# Mutations in a minibinder against an Anaerolinea JAB domain-containing protein

The target is a JAB domain-containing protein from Anaerolinea.

Target sequence: MRFPEDMVEQILNHMQGNLQEERCGLIGGVNGEAHLFLPITNILHSPTRFRMDASEQWQAFQTFEAQGLELMAIVHSHPNGPSVPSPTDLAEFAYPGVLYLIAAPTAEGWQLRGFWLDEGQIREEGLEISRNASS

Starting binder sequence: SKKERKKLRKALKKLKKLRKIVKIYGKLSKALARNEGMIIMIIDTLEYVLNNPEIKNEKAMKFLERLANRQIDHVEKLIKKFEKKLKQ

Predicted complex (target, then binder):
């Protein structure tokens, strides 16, 4: 799964915008390559749970359709760590072919990590970060 | 006595069968629960679109339908897989 470097920066900047709540968004892509990150409001305003605004989700799906993209990943933050899925995350998000991304602080700074959630197992996906995010 | 030991052996055999069934239901419960977040996300979007009849973007509605159908198919396959294990 490949992500442009500037998209990763955009994601991490968004996720750090309010450390008192989880932040979230959707990623559209094609053939394992991320093309578009759309930040979405967390209507719970909670540091430990998220639920995306339904109007913004609909707008995101319209944008993905219009650009020929599929839903590639769901991303949210753990502003207080850890950088792995929480028990709540494990309880909530399994979808075939959609990557589950966690943005969280680590000793080396904020990092983005990806996971496949399948039949009671977590498998980390090594993210390829590419330099040329040009259209 | 031989009679009491036979009763114990029968109970053991039944409990071994029940342990397998309990494990299968436990695994199914965990597997289903992991889908709830995506189901809620898709329900929220479906309800938004259905509650706003002025929305006319048919291509985006078809995109949403495909997303919903993938989730439905995934959950139904998961349930069917566990139903087969219970019959074995």
């Amino acid at each position: 799964m490949r992500f442009p470097e500037d998209m990763v920066e955009q994601i991490l900047n968004h996720m750090q915008g309010n450390l008192q709540e989880e932040r979230c968004g959707l990623i559209g892509g094609v053939n394992g390559e991320a093309h578009l990150f759309l930040p979405i409001t967390n209507i719970l305003h909670s540091p430990t749970r998220f639920r995306m605004d339904a109007s913004e989700q609909w707008q995101a799906f319209q944008t993905f359709e219009a650009q020929g993209l599929e839903l590639m990943a769901i991303v949210h933050s753990h502003p207080n760590g850890p950088s792995v899925p929480s028990p709540t995350d494990l309880a909530e998000f399994a979808y075939p072919g959609v990557l589950y991304l966690i943005a969280a602080p680590t000793a080396e700074g904020w990092q983005l990590r990806g996971f496949w959630l399948d039949e009671g197992q977590i498998r980390e996906e090594g993210l390829e970060i590419s330099r040329n995010a040009s259209s | 006595s031989k009679k009491e030991r036979k009763k114990l052996r029968k109970a053991l055999k039944k409990l071994k069968k029940l342990r397998k069934i309990v494990k299968i239901y436990g695994k199914l419960s965990k597997a289903l629960a992991r889908n709830e977040g995506m189901i809620i996300m898709i329900i929220d979007t479906l309800e938004y679109v259905l509650n706003n009849p002025e929305i006319k973007n048919e291509k985006a509605m078809k995109f949403l339908e495909r997303l919903a159908n993938r989730q439905i198919d995934h959950v139904e396959k998961l349930i069917k897989k566990f139903e087969k294990k219970l019959k074995q």

All structures and binding effects described here are computed, and none has been tested experimentally.

## Round 1: Gln71 to Lys

Binder Gln71, in helix 3, rests against target Tyr95. The binder with Lys71 is a weaker predicted hit than the running best, the starting design. Lysine keeps this contact and hydrogen-bonds to the target's Ala94 backbone, but its charge may be unwelcome here.

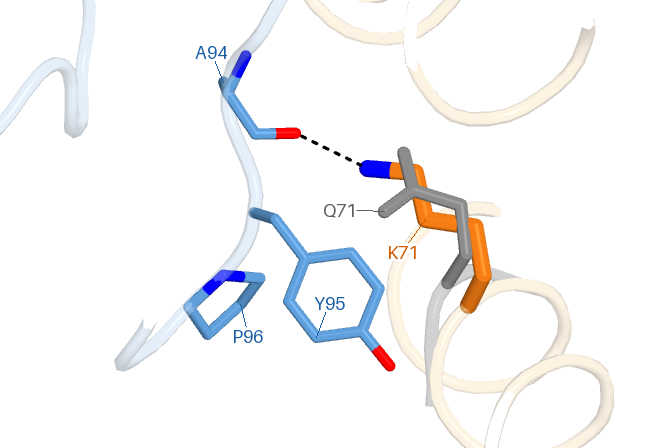
Gln71 to Lys near target Ala94, Tyr95 and Pro96, with the old side chain gray, the new one orange and target residues blue. Only one of the repeated predictions is pictured each time, with dashes for its possible hydrogen bonds; only those that persist from model to model count as bonds in the text.

## Round 2: Phe63 to Ala

Binder Phe63, in helix 3, lies against target Phe61, Phe64 and Glu65. The expectation is that alanine weakens binding. Its methyl group reaches only Glu65, probably leaving the target's aromatic patch poorly covered.

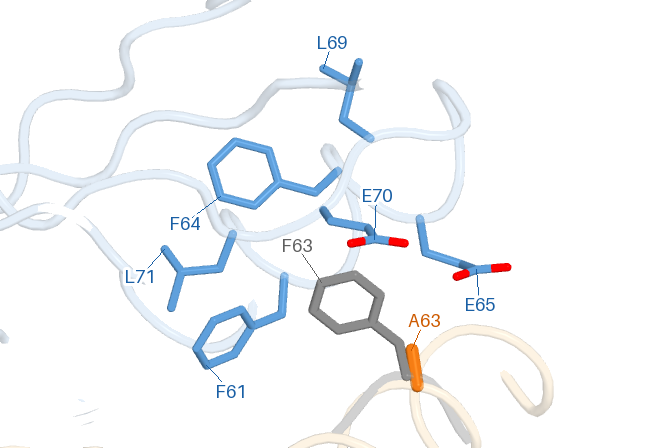
Phe63 to Ala near target Phe61, Phe64 and Glu65.

## Round 3: Arg34 to Phe

Binder Arg34, in helix 2, contacts target Leu90 and Gly120 and forms main-chain hydrogen bonds with Ala91, Phe93 and Ala94. If we introduce phenylalanine, we see roughly steady predicted binding, and the mutation is not kept. The ring additionally reaches target Leu117 and Gln121, and main-chain bonding largely persists, suggesting that the positive charge is dispensable.

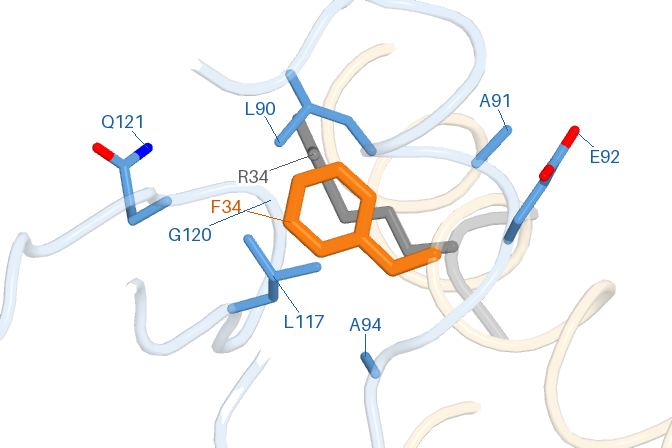
Arg34 to Phe near target Leu90, Leu117, Gly120 and Gln121.

## Round 4: Asn57 to Leu

Binder Asn57, in the loop before helix 3, hydrogen-bonds to target Gln62. Judged against the running best, the Leu57 variant's modeled hold on the target is looser. Leucine still touches Gln62, but its hydrocarbon side chain cannot hydrogen-bond, which likely explains the loss.

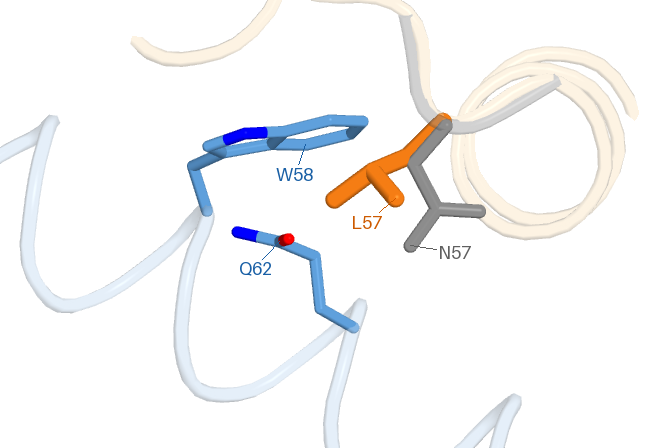
Asn57 to Leu near target Trp58 and Gln62.

## Round 5: Arg34 to Gln

Glutamine replaces binder Arg34, which lies against target Leu90 and Gly120. Benchmarked against the running best, this variant ranks higher for predicted binding and is carried forward. Gln34 contacts target Leu117 and Gly120 and hydrogen-bonds to the backbone of Asp118, Gly120 and Gln121. An amide, being both donor and acceptor, seems well matched to this turn.

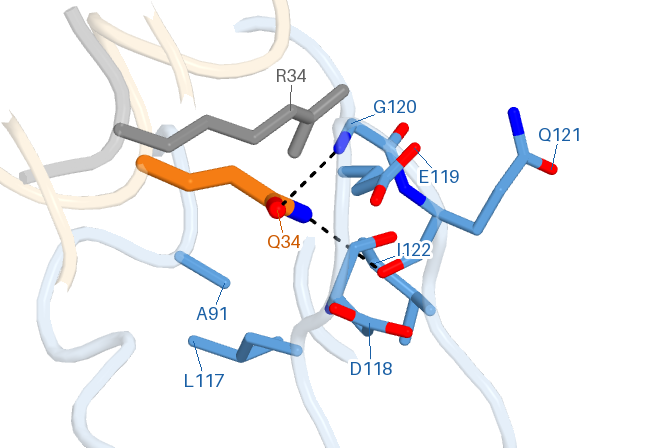
Arg34 to Gln near target Leu117, Asp118, Gly120 and Gln121.

## Round 6: Gln71 to Met

In the running best, binder Gln71 touches target Tyr95 and hydrogen-bonds to the Ala94 backbone. The binder with Met71 is a comparable predicted hit and is not adopted. Methionine retains only the Tyr95 contact, so a neutral side chain of similar length appears sufficient.

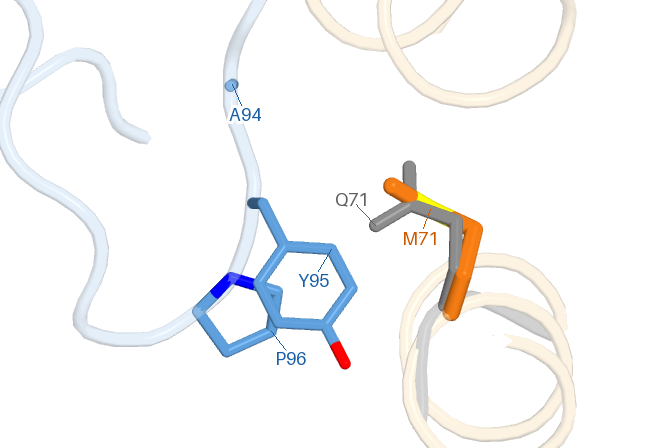
Gln71 to Met near target Ala94 and Tyr95.

## Round 7: Glu36 to Ser

Binder Glu36, in helix 2, only grazes target Glu92. Serine is expected to leave binding essentially unchanged, and Glu36 stays. The new hydrogen bond to the target's Ala91 backbone may be offset by the loss of one between binder Arg70 and target Pro96.

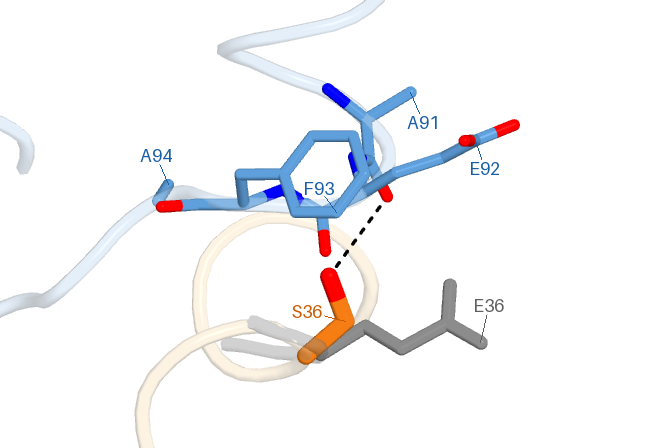
Glu36 to Ser near target Ala91 and Glu92.

## Round 8: Asp44 to Asn

Binder Asp44, in helix 2, forms a salt bridge with target Arg51. If we introduce asparagine, the model gives looser binding. Asn44 makes only marginal contact with target Arg51, Ala54 and Gln57. Because the two side chains are nearly the same size, the missing charge is the likely cause.

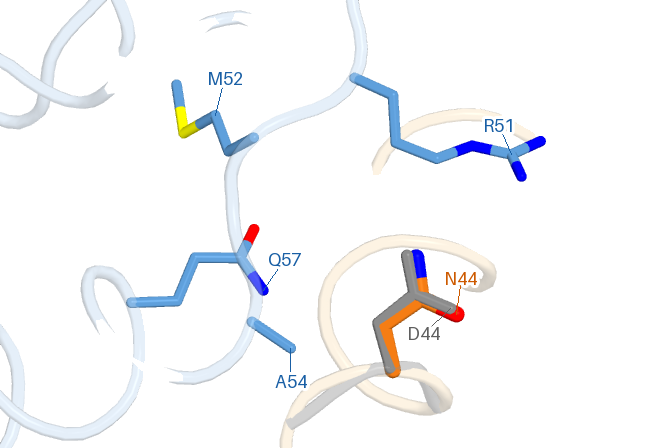
Asp44 to Asn near target Arg51, Ala54 and Gln57.

## Round 9: Leu67 to Tyr

Binder Leu67, in helix 3, sits among target Phe61, Leu71 and Tyr95. Judged against the running best, the Tyr67 variant's predicted hold is firmer, and it becomes the new running best. Tyrosine preserves these contacts and adds hydrogen bonds to target Glu70 and the Leu71 backbone. Its ring probably satisfies the hydrophobic site while its hydroxyl reaches the polar rim.

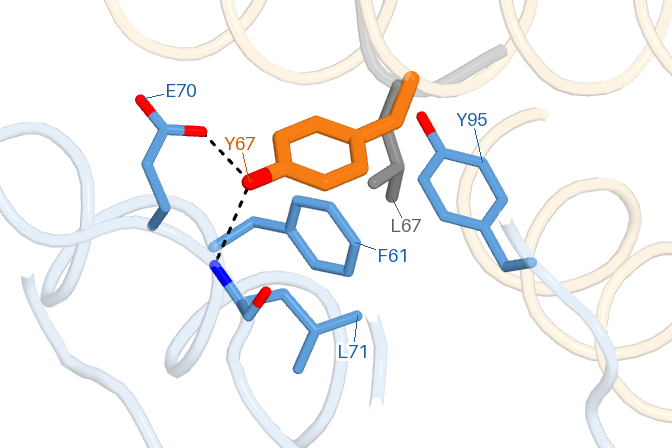
Leu67 to Tyr near target Phe61, Glu70, Leu71 and Tyr95.

## Round 10: Phe63 to Trp

Binder Phe63 now touches target Glu70 as well as Phe61, Phe64 and Glu65. Benchmarked against the running best, the Trp63 variant ranks lower for computed binding. Tryptophan additionally reaches target Leu71 and hydrogen-bonds to the Leu69 backbone, but binder Tyr67 loses contact with target Phe61. The larger ring may crowd its neighbor.

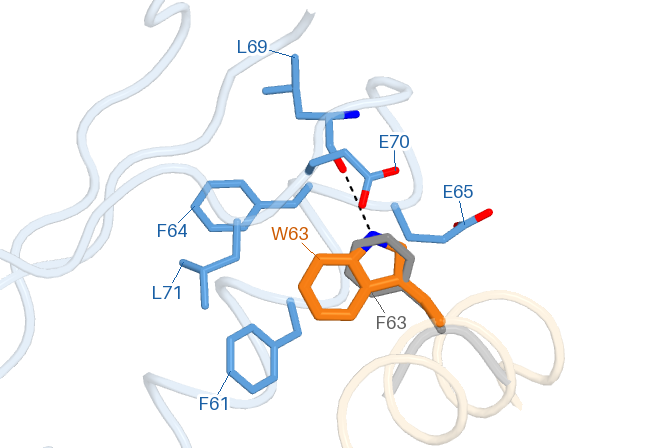
Phe63 to Trp near target Phe61, Phe64, Leu69 and Leu71.

## Round 11: Asn57 to Asp

Aspartate replaces binder Asn57, the hydrogen-bond partner of target Gln62. The binder with Asp57 is a weaker predicted hit than the running best. The bond survives, but the new carboxylate lies near target Glu65 and is probably repelled by it.

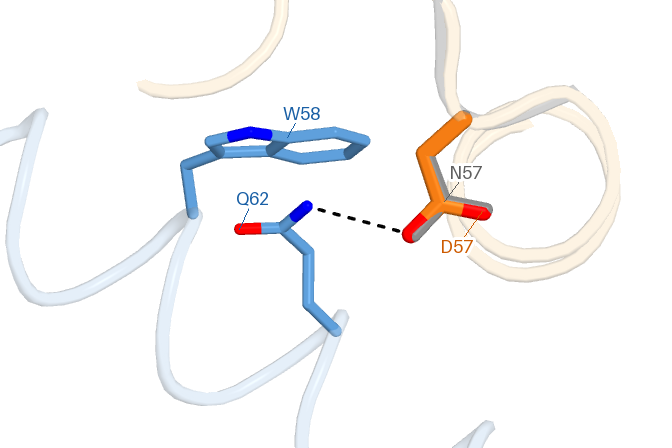
Asn57 to Asp near target Trp58 and Gln62.

## Round 12: Gln34 to Arg

Binder Gln34, bonded to the backbone of target Asp118, Gly120 and Gln121, reverts to the starting residue. Arginine is expected to weaken binding. It regains contact with target Leu90 and bonds to the Gly120 backbone, but loses Leu117, Asp118 and Gln121, again suggesting that glutamine fits the turn better.

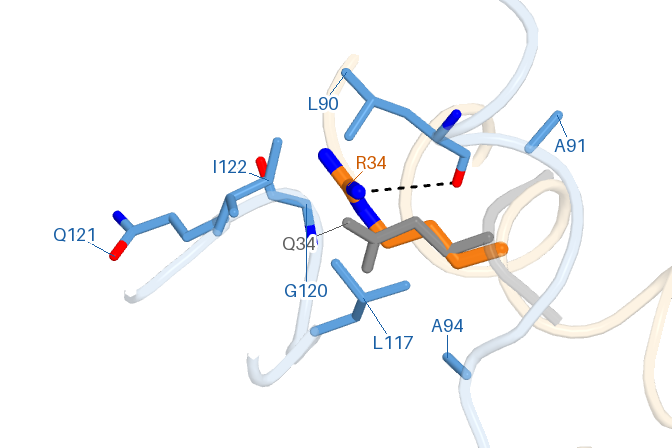
Gln34 to Arg near target Leu90, Leu117, Gly120 and Gln121.

## Round 13: Met61 to Lys

Binder Met61, in helix 3, only brushes target Trp58. If we introduce lysine, we see much tighter predicted binding, and the mutation is carried forward. Lys61 is equally peripheral, so its contacts do not explain the gain. Elsewhere, main-chain bonds form from binder Gln34 to target Phe93 and from binder Met38 to target Glu92, but these also appear in rounds 10 and 11. Gln34 also loses its bond to target Asp118.

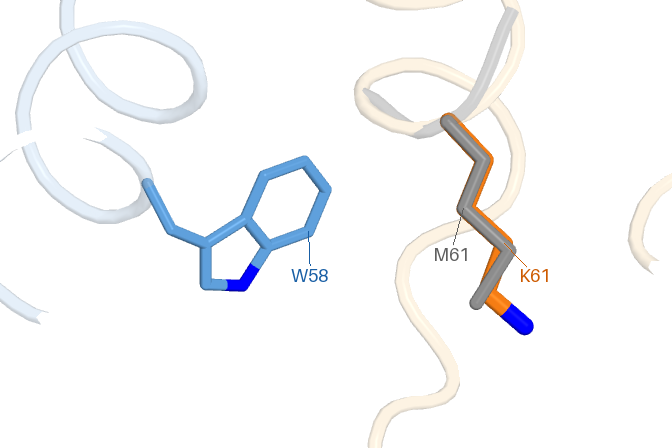
Met61 to Lys near target Trp58.

## Round 14: Phe63 to Lys

Lysine replaces binder Phe63, which covers target Phe61, Phe64, Glu65 and Glu70. Judged against the running best, the variant's modeled hold is neither firmer nor looser, and Phe63 is retained. Lys63 lies along both target phenylalanines, forms salt bridges with both glutamates and hydrogen-bonds to the Leu69 backbone. A long aliphatic chain with a charged tip can apparently substitute for the ring.

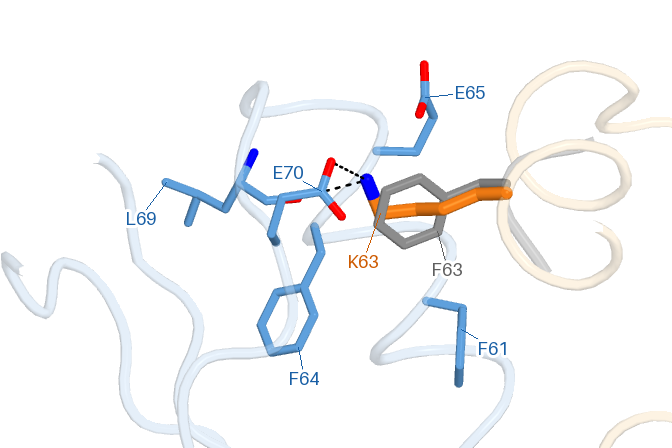
Phe63 to Lys near target Phe61, Phe64, Glu65 and Glu70.

## Round 15: Glu36 to Phe

Binder Glu36 makes only glancing contact with target Ala91 and Glu92. Benchmarked against the running best, the Phe36 variant ranks far lower for predicted binding. Its contacts are just as slight and do not account for the drop. Since serine was tolerated, an exposed hydrophobic ring may be the problem.

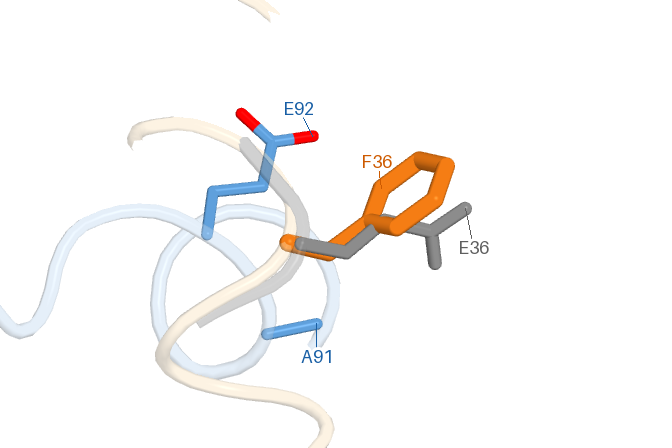
Glu36 to Phe near target Ala91 and Glu92.

## Round 16: Ala31 to Pro

Binder Ala31, in helix 2, rests against target Glu119. The binder with Pro31 is a comparable predicted hit and is not kept. Proline also touches target Gly120, while binder Leu78 loses contact with Glu119, so the changes may cancel.

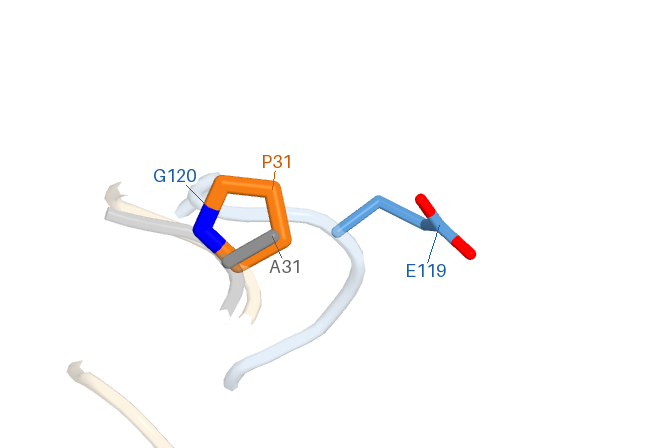
Ala31 to Pro near target Glu119 and Gly120.

## Round 17: Asn35 to Ile

Binder Asn35, in helix 2, lightly touches target Ala91, Glu92 and Ala94. Isoleucine is expected to weaken binding greatly. It only skims target Leu90 and Ala91, and neighboring binder Gln34 loses its main-chain bonds to target Phe93 and Ala94. The branched side chain may disturb how the helix meets this loop.

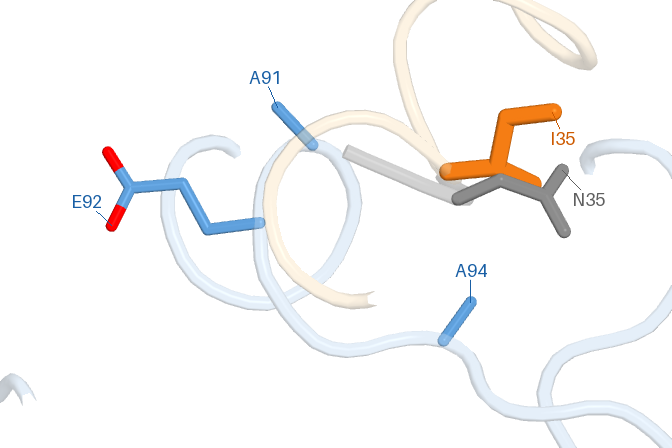
Asn35 to Ile near target Ala91, Glu92 and Ala94.

## Round 18: Asn57 to Leu

Leucine is tried again at binder Asn57, which still hydrogen-bonds to target Gln62 in the current running best. With it, the model gives much looser binding. Leu57 has no stable target contact, and binder Lys59 and Ala60 lose touch with target Glu65 and Gln62, respectively. Asparagine may help position the start of helix 3.

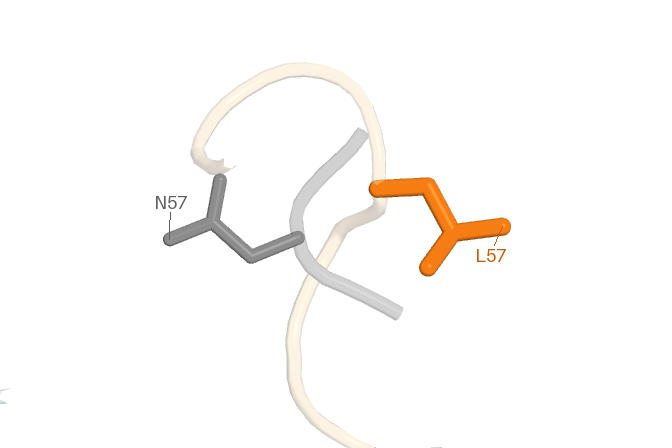
Asn57 to Leu, with the old binder laid onto the new pose and no target residue close enough to be drawn.

## Round 19: Gln71 to Glu

Glutamate replaces binder Gln71, which lies against target Tyr95. Judged against the running best, the variant's predicted hold is far looser. The Tyr95 contact persists, so local contacts say little about the cause. Taken with the lysine and methionine variants, the result suggests that either charge is unfavorable here.

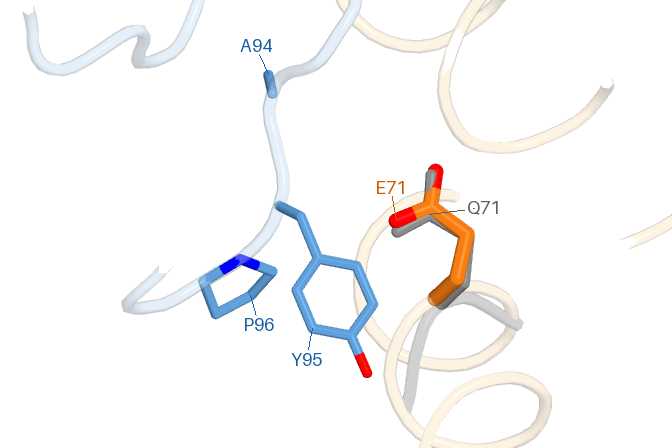
Gln71 to Glu near target Ala94, Tyr95 and Pro96.

## Final design and target preferences

The best design comes from round 13 and carries Arg34 to Gln, Leu67 to Tyr and Met61 to Lys. Its predicted binding is far better than that of the starting design, and its interface is modeled with confidence.

Final binder sequence: SKKERKKLRKALKKLKKLRKIVKIYGKLSKALAQNEGMIIMIIDTLEYVLNNPEIKNEKAKKFLERYANRQIDHVEKLIKKFEKKLKQ

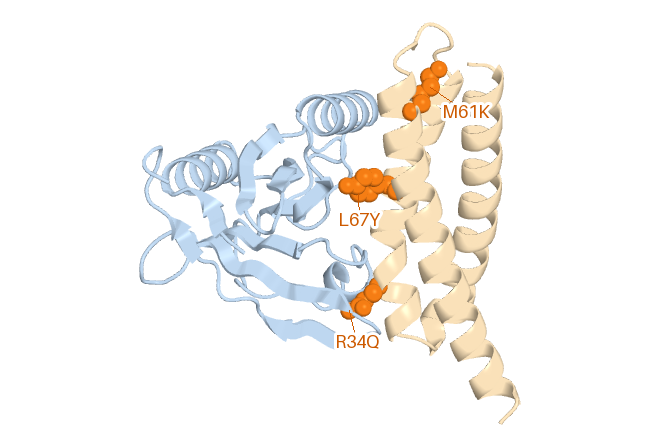
The final complex, with the target pale blue, the binder pale orange and side chains that differ from the start as orange spheres.

The predictions favor a binder whose helices 2 and 3 cover target Trp58, Phe61, Phe64 and Tyr95. Binder Met38, Met41, Thr45, Tyr48, Val49 and Leu64 supply much of this surface, although none was varied. Position 67 favors tyrosine, which combines hydrophobic contact with hydrogen bonding. Position 63 accepts phenylalanine or lysine, whereas alanine seems too small and tryptophan too large.

Around this core, the models favor glutamine at binder position 34 for the target's Gly120 turn, a negative charge at 44 opposite target Arg51, and a neutral amide at 57 facing target Gln62. Lysine is preferred to methionine at 61, for reasons the contacts leave open. The predictions argue against charge at 71, leucine or aspartate at 57, and bulky hydrophobic residues at 35 and 36, even though these last two positions hardly contact the target.